Interviewer: The target is an autophagy-related protein, with the sequence MAKSSFKLEHPLERRLAESARIREKYPDRIPVIVEKAEKTDVPDIDKKKYLVPADLSVGQFVYVVRKRIKLSAEKAIFVFVKNTLPPTGALMSAIYEENKDEDGFLYMTYSGENTFGWSF

The starting binder is QNRRERIRQLIREYVEDFIIFLILLRELARATDPEERRRIIEEMEDVAEDMDSILLWLAVLLEEESDEDSDDDQ

Folding the sequences together gives this model.
Amino acid sequence: MAKSSFKLEHPLERRLAESARIREKYPDRIPVIVEKAEKTDVPDIDKKKYLVPADLSVGQFVYVVRKRIKLSAEKAIFVFVKNTLPPTGALMSAIYEENKDEDGFLYMTYSGENTFGWSF
Amino acid sequence: QNRRERIRQLIREYVEDFIIFLILLRELARATDPEERRRIIEEMEDVAEDMDSILLWLAVLLEEESDEDSDDDQ
């Protein structure tokens, strides 16, 4: 079972309504949920929900995630979509259209370990 | 350049949101119907969420602009 706390705390009907309202009122924003991967020692993020300008890159978003978890400069962070690292140069709008959940949110997971190609 | 244009665009969007927020605040102060008040609060929450997001992205773009200006001076 996926361990998304956002999905556990909010019923699907409510999540659908919220994402639809965001997309209708702010069509240039991507609604994103960021959560920590289970088996990692990086700090928890203090904000899970982000309205991301559609024309920002994945790399710019990852930079924001690093700042929010206050990770020291020498430590790496990896941000996954469906267990895959998205290209840092990709637009968030492209990632969203390809990977959005049934509830209209894009779910991303961060970890201190790069497990791409080495699934646990 | 493109970054400066996007900074200006985000600033304009922030100002627009702030004006909308002030209008909603005034409407809330005058509203007495509970369902109308709930709806106004929800709209204010949506606007505040977008304002918060704009500030976040402005911080990113402004930091990048500062780095670029420093490098250009070299």
């Amino acid at each position: 079972m996926a361990k998304s706390s956002f999905k556990l705390e909010h019923p699907l009907e409510r999540r659908l309504a919220e994402s639809a309202r965001i997309r209708e009122k702010y069509p240039d924003r991507i609604p994103v949920i960021v959560e920590k991967a289970e088996k990692t020692d990086v700090p928890d993020i203090d904000k899970k929900k982000y309205l991301v300008p559609a024309d920002l890159s994945v790399g710019q978003f990852v930079y924001v995630v690093r700042k929010r978890i206050k990770l020291s400069a020498e430590k790496a962070i990896f941000v996954f979509v469906k267990n895959t690292l998205p290209p840092t140069g990709a637009l968030m709008s492209a990632i969203y259209e390809e990977n959005k959940d049934e509830d209209g949110f894009l779910y991303m997971t961060y970890s201190g370990e790069n497990t791409f190609g080495w699934s646990f | 350049q493109n970054r400066r244009e996007r900074i200006r665009q985000l600033i304009r969007e922030y100002v627009e949101d702030f004006i909308i927020f002030l209008i909603l605040l005034r409407e809330l102060a005058r509203a007495t119907d509970p369902e109308e008040r709930r709806r106004i609060i929800e709209e204010m929450e949506d606007v505040a969420e977008d304002m918060d997001s704009i500030l976040l992205w402005l911080a990113v773009l402004l930091e990048e602009e500062s780095d670029e200006d420093s490098d250009d001076d070299q």

All structures and binding changes are computed, not measured, and reflect how a structure prediction model scores each variant's interface.

How does the binder fare with D50→M/A59→T/D71→R?

Designer: It ranks higher and becomes the template, the design that further substitutions build on. M50 trades a salt bridge with target R29 for packing against it, and keeps touching target Y26. T59 reaches target Y63, V64 and K67, where alanine had no steady contact, while position 71 stays unengaged. The pose shifts, pairing binder D52 with target R68 and binder S53 with target R29, but costing binder E13 its bridge to that arginine. The added packing may help, though no substitution is isolated.

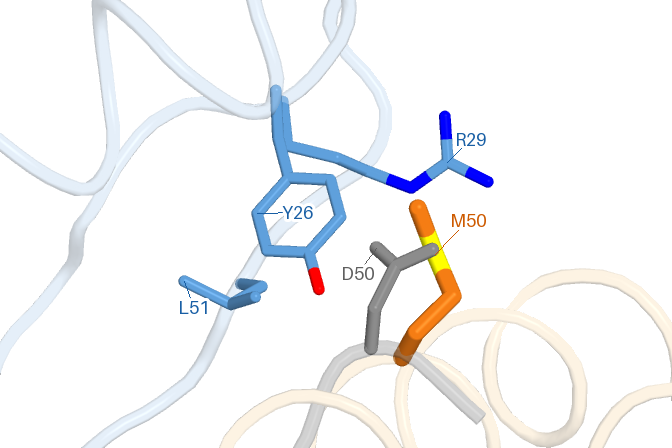
D50→M beside target Y26, R29 and L51, with the old side chain gray, the new one orange and target residues blue. Only one of the repeated predictions is pictured each time, with dashes for its possible hydrogen bonds; the text counts only contacts that most of the models share.

Interviewer: What about E49→L/W57→R?

Designer: Computed binding goes up, and both are carried forward. L49 gives up a salt bridge to target K47 and lies against target K49 and L51, plausibly suiting their hydrocarbon portions. R57 touches less of the target than tryptophan, but keeps target P53 and turns a hydrogen bond with target D55 into a salt bridge.

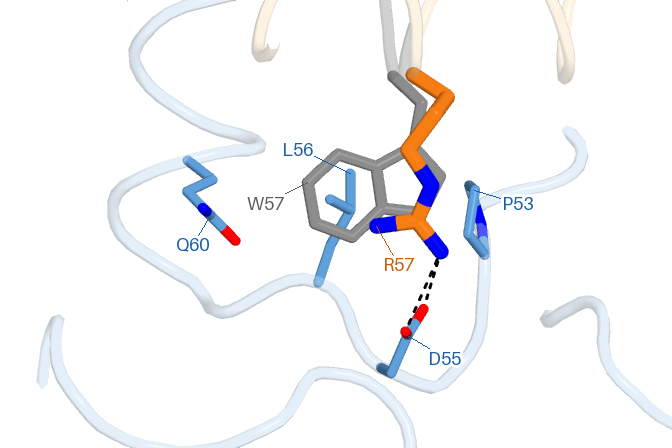
W57→R with target P53, D55, L56 and Q60.

Interviewer: What does E43→D/D46→E/R57→E do?

Designer: It ranks far lower, so the template stays. There, binder E43 pairs with target K25, D46 with target R21 and K25, and R57 with target D55. The candidate cannot be placed reliably, so repulsion between its E57 and target D55 is only a guess.

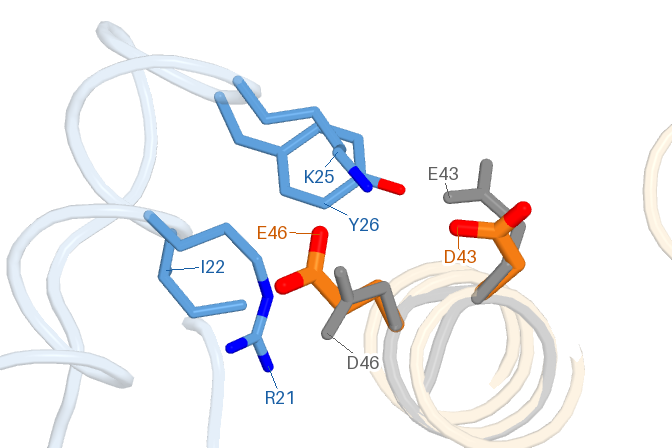
D46→E and E43→D laid onto the template's pose, near target R21, I22, K25 and Y26.

Interviewer: And D46→N/D52→L/E63→A?

Designer: The predicted effect is strongly negative, and no dependable pose emerges. The template's D46 and D52 form salt bridges with the target, and its E63 hydrogen-bonds to target Y63. Removing these acids probably weakens the match to a basic surface.

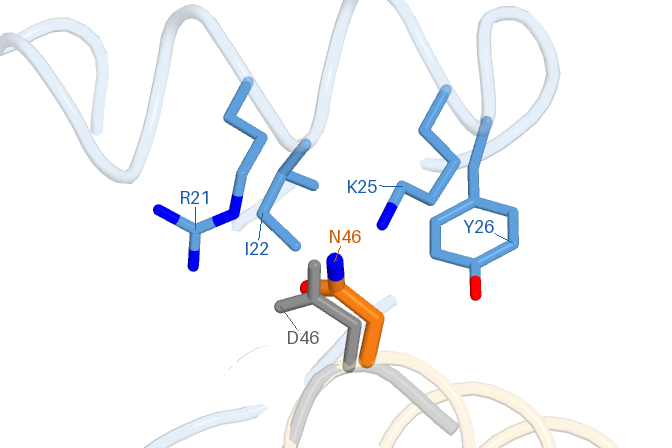
D46→N overlaid on the template's pose, with target R21, I22, K25 and Y26.

Interviewer: How does L56→I/E64→L compare?

Designer: It is superior by the score and becomes the template. Binder I56 keeps only target V64, whereas leucine also reached target Y50, V52 and P53. Binder L64 rests against target Q60 and Y63, where glutamate merely grazed the glutamine, and binder E63 gains a salt bridge to target K67. A closer fit at this end of the helix may outweigh the lost packing.

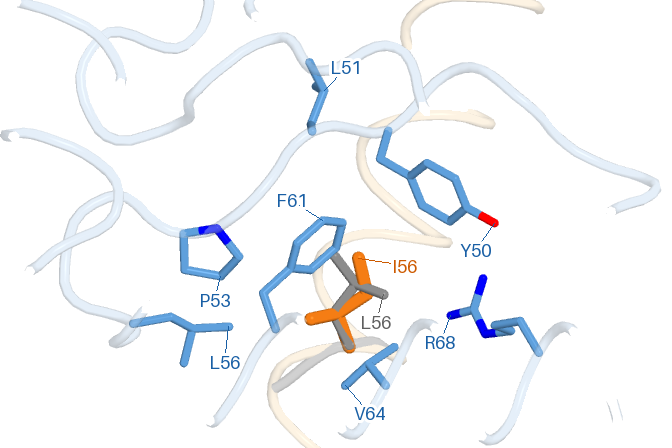
Binder L56→I among target residues including Y50, P53 and V64.

Interviewer: What happens with R8→E/E43→D/E63→A?

Designer: Computed binding is about level, and the template stands. Binder position 8 is off the interface, and D43 gains a salt bridge to target K25. A63 still touches target Y63, but loses the hydrogen bond to it and the bridge to target K67. Binder I56 gains packing while L64 loses it, so the changes may cancel.

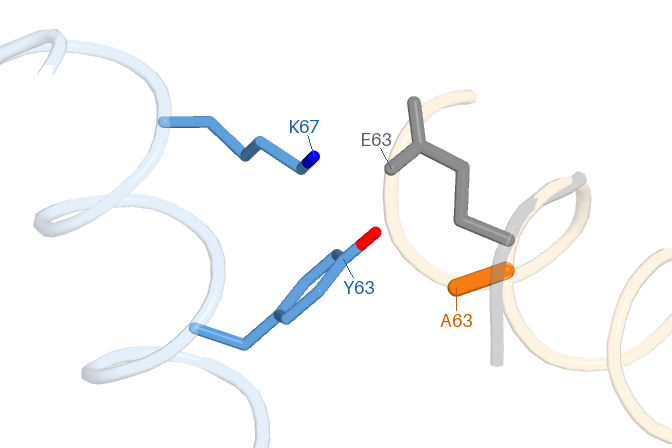
Binder E63→A facing target Y63 and K67.

Interviewer: And I19→M/E63→A?

Designer: This is predicted to be neutral and is not kept. Binder position 19 makes no lasting contact, and A63 sheds the same polar interactions, this time with no new salt bridge elsewhere. That suggests the glutamate is dispensable.

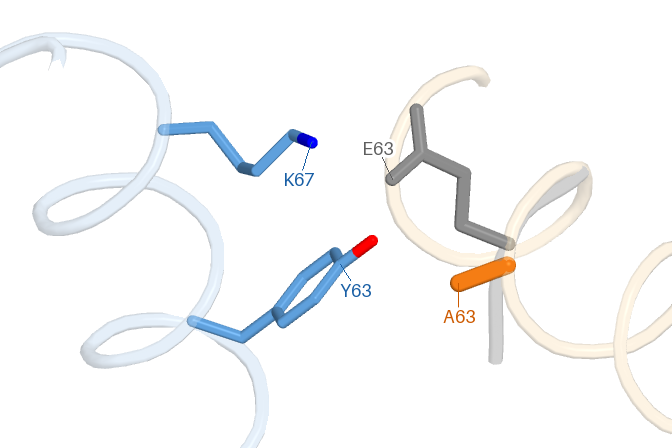
Target Y63 and K67 around binder E63→A.

Interviewer: What comes of L10→S/D33→S/I40→L?

Designer: The candidate ranks about level with the template, which stays. None of these binder positions engages the target before or after.

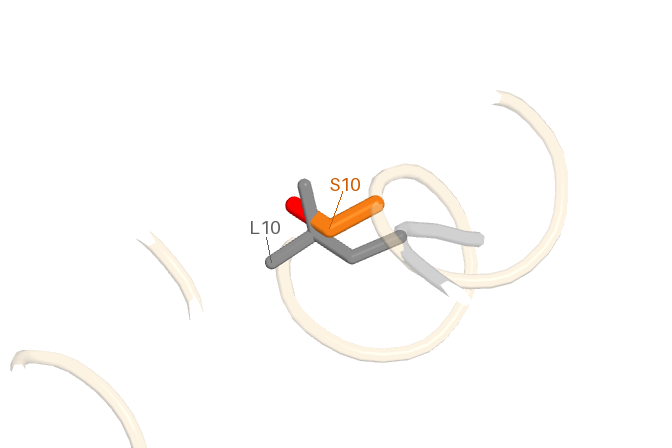
L10→S, with no target residue close enough to draw.

Interviewer: How about I56→Y/E63→Y/L64→R?

Designer: Computed binding goes down sharply. The binder adopts a different pose, with Y56 against target Y63 instead of target V64, and binder positions 63 and 64 lose their hold on the target. The bulkier ring at 56 may not fit the old arrangement, but the other substitutions could be responsible too.

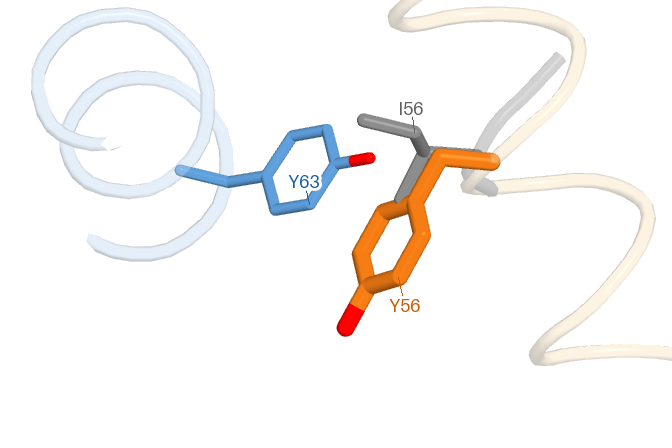
I56→Y near target Y63, with the old binder laid onto the new pose.

Interviewer: Where does S53→V/L64→V land?

Designer: It is far inferior by the score. Binder S53 hydrogen-bonds to target R29 and the backbone of target L51. Valine touches both, plus target P53, but has no hydroxyl to make those bonds. Binder V64 keeps target Y63 and loses target Q60. Covering polar groups without giving them a partner is a plausible cost, though the two substitutions cannot be separated.

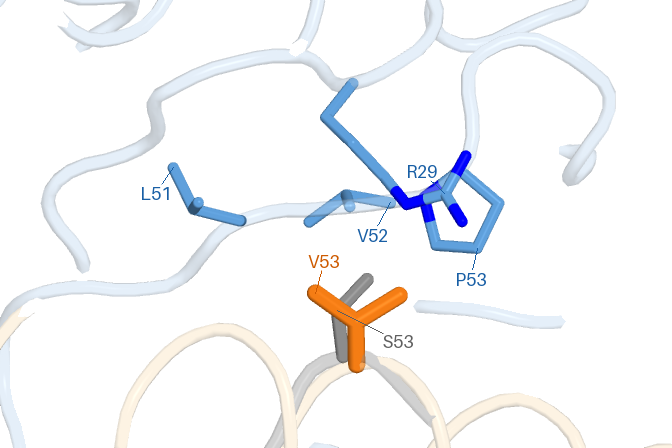
S53→V beside target R29, L51, V52 and P53.

Interviewer: What about V47→T/D52→G?

Designer: It is predicted to be strongly deleterious, with no trustworthy pose. In the template, V47 only brushes target Y26, while D52 lies against target K47 and pairs with target R68. Glycine removes that side chain and may also destabilize the helix.

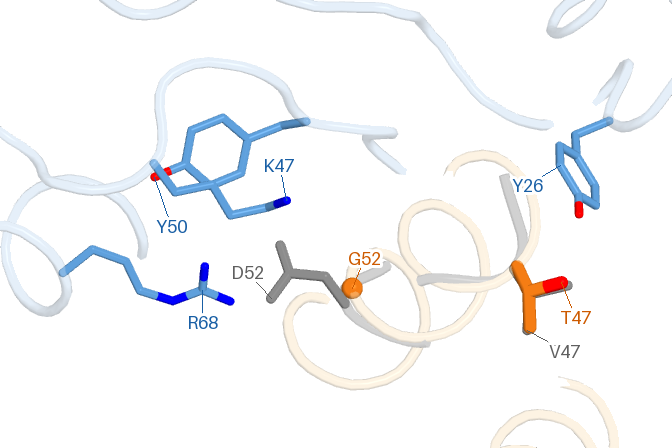
D52→G and V47→T placed on the template's pose, with target Y26, K47, Y50 and R68.

Interviewer: And D46→Y/D52→E/R57→E?

Designer: That ranks much lower. In a shifted pose, Y46 contacts target R21, I22 and K25 without aspartate's salt bridges, while E52 pairs with target K47 and R68. E57 finds target R29 but sits near target D55, arginine's former partner. The like charges and the lost bridges at binder position 46 probably outweigh the new contacts.

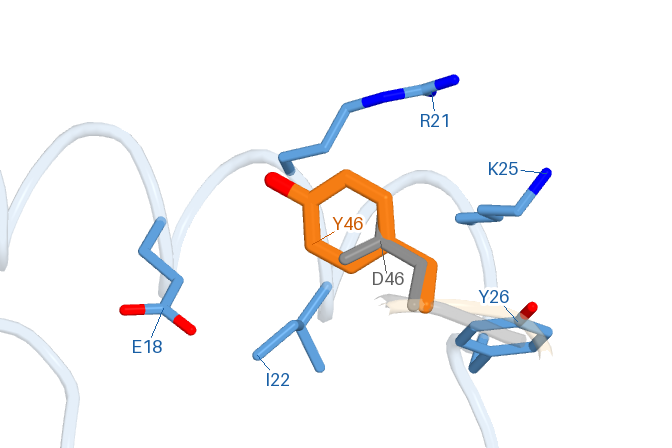
D46→Y with target E18, R21, I22, K25 and Y26.

Interviewer: How does R3→I/S66→A do?

Designer: The predicted effect is negligible, so the template holds. Neither binder position has a steady target partner. Elsewhere, binder I56 picks up target Y50 and P53, while E63 loses target K67 and L64 loses target Q60.

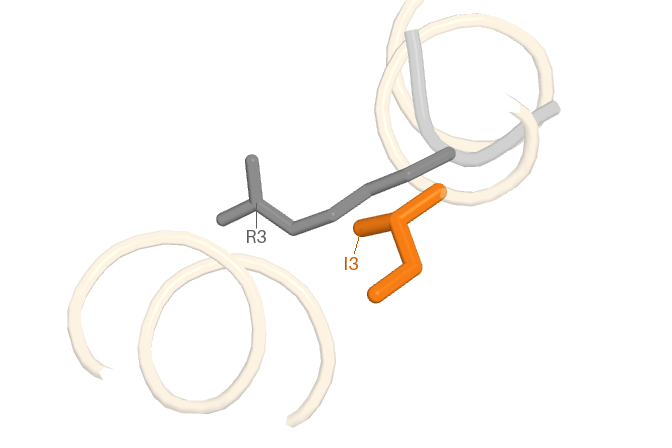
R3→I, with no target residue within drawing range.

Interviewer: And R3→I/E27→Q?

Designer: It ranks about the same and is set aside. Both binder positions lie off the interface. The same contacts come and go at binder I56, E63 and L64, suggesting that these are loosely held.

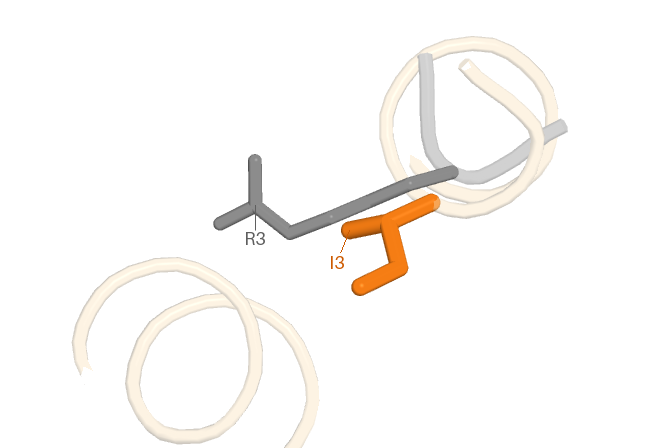
A close-up of R3→I, with no target residue near enough to show.

Interviewer: What does I11→K/E43→D give?

Designer: Computed binding hardly moves, and the template remains. Binder position 11 stays out of contact. D43 adds a salt bridge to target K25, apparently worth little, perhaps because binder D46 already pairs with that lysine.

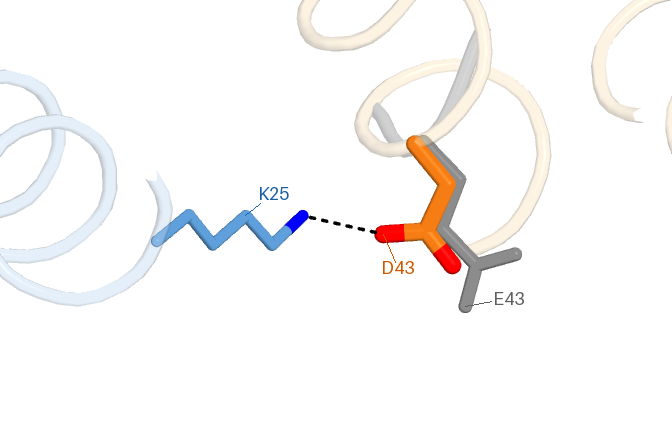
E43→D next to target K25.

Interviewer: How about E36→T/I41→R?

Designer: The pair is predicted to be neutral and is not adopted. Both sit on the binder's second helix, which carries the interface, but neither the old nor the new side chains settle against the target.

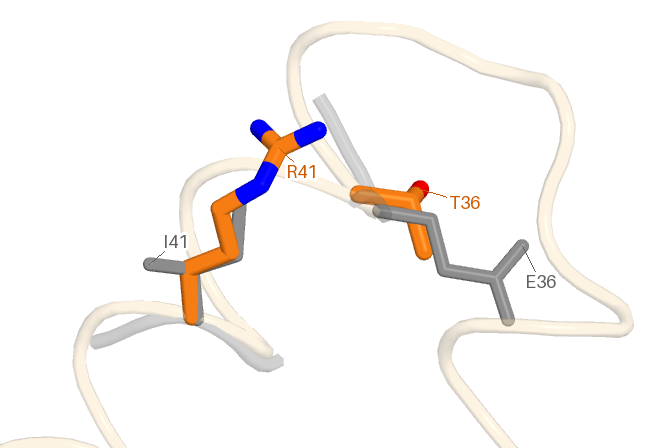
E36→T and I41→R, with no target residue close enough to appear.

Interviewer: What happens with M50→Q/R57→F?

Designer: The predicted effect is large and negative. Q50 keeps target Y26 and hydrogen-bonds to target R29. F57 loses the bridge to target D55 and nestles among target V52, P53, L56, F61 and V64. The pose shifts, and although new salt bridges form, binder D52 loses target R68, S53 loses target R29 and I56 loses target V64. The ring's packing may come at the expense of the rest of the helix.

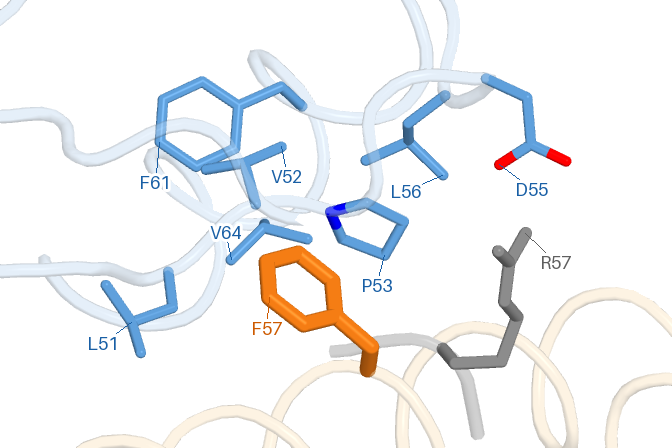
R57→F among target residues including P53, D55, F61 and V64.

Interviewer: And D52→E/L55→F/R57→H?

Designer: It is inferior by the score. E52 keeps the bridge to target R68 and adds one to target K47, while F55 loses leucine's faint touch on target R68. H57 retains target P53 but not target D55, and binder T59 loses packing. The missing charge pair may contribute, though it is not isolated.

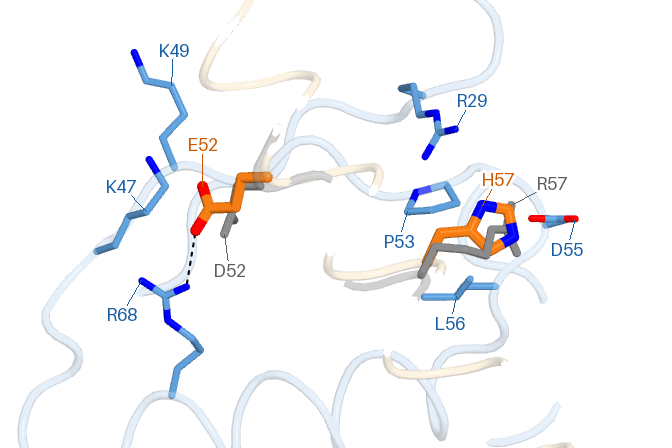
D52→E and R57→H with target residues including K47, P53, D55 and R68.

Interviewer: How does D17→T/S70→A fare?

Designer: It roughly ties with the template, which stays. Neither binder position holds a target contact, and binder T59 loses target Y63 at no evident cost.

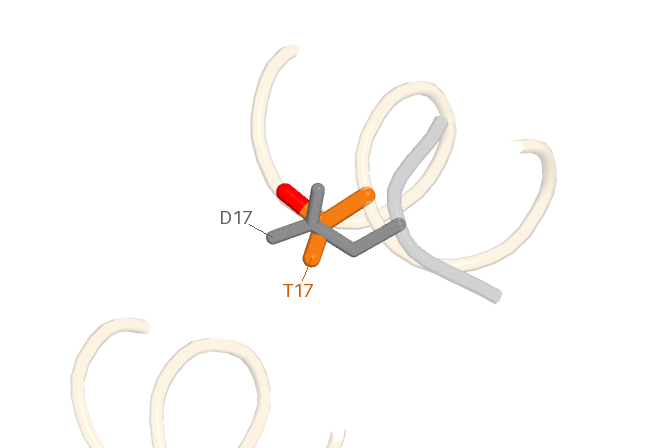
D17→T, with no target residue near enough to draw.

Interviewer: Which design is best overall?

Designer: The one carrying E49→L/D50→M/L56→I/W57→R/A59→T/E64→L/D71→R. It ranks far higher than the start, and its interface is confidently predicted. Its sequence is QNRRERIRQLIREYVEDFIIFLILLRELARATDPEERRRIIEEMEDVALMMDSILIRLTVLLELESDEDSRDDQ

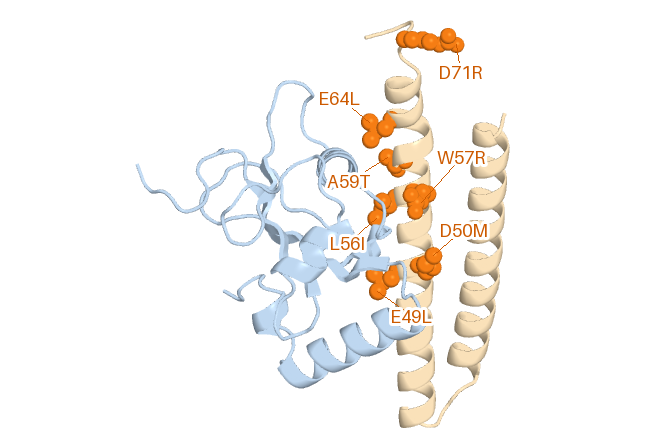
The final complex, with the target pale blue, the binder pale orange and side chains that differ from the start as orange spheres.

Interviewer: What does this target want from a binder?

Designer: The predictions favor a helix that combines matched charges with moderately sized packing residues. On the binder, that means acids at 42 and 46 facing target R21, with 46 also reaching target K25, aspartate at 52 for target R68, and arginine at 57 for target D55. Serine at 53 supplies a small hydroxyl for target R29 and the backbone of target L51. Binder L49 and M50 cover the target's K49, L51, Y26 and R29, while binder I56, T59, V60 and L64 meet the patch around target Q60, Y63 and V64.

Candidates that replace binder D46, D52, S53 or R57, or put tyrosine at 56, all rank lower, so the predictions argue against those moves, although each comes with other substitutions. Binder E63 tolerates alanine, and substitutions confined to positions off the interface change little. Extra packing is not favored where it costs those central salt bridges and hydrogen bonds.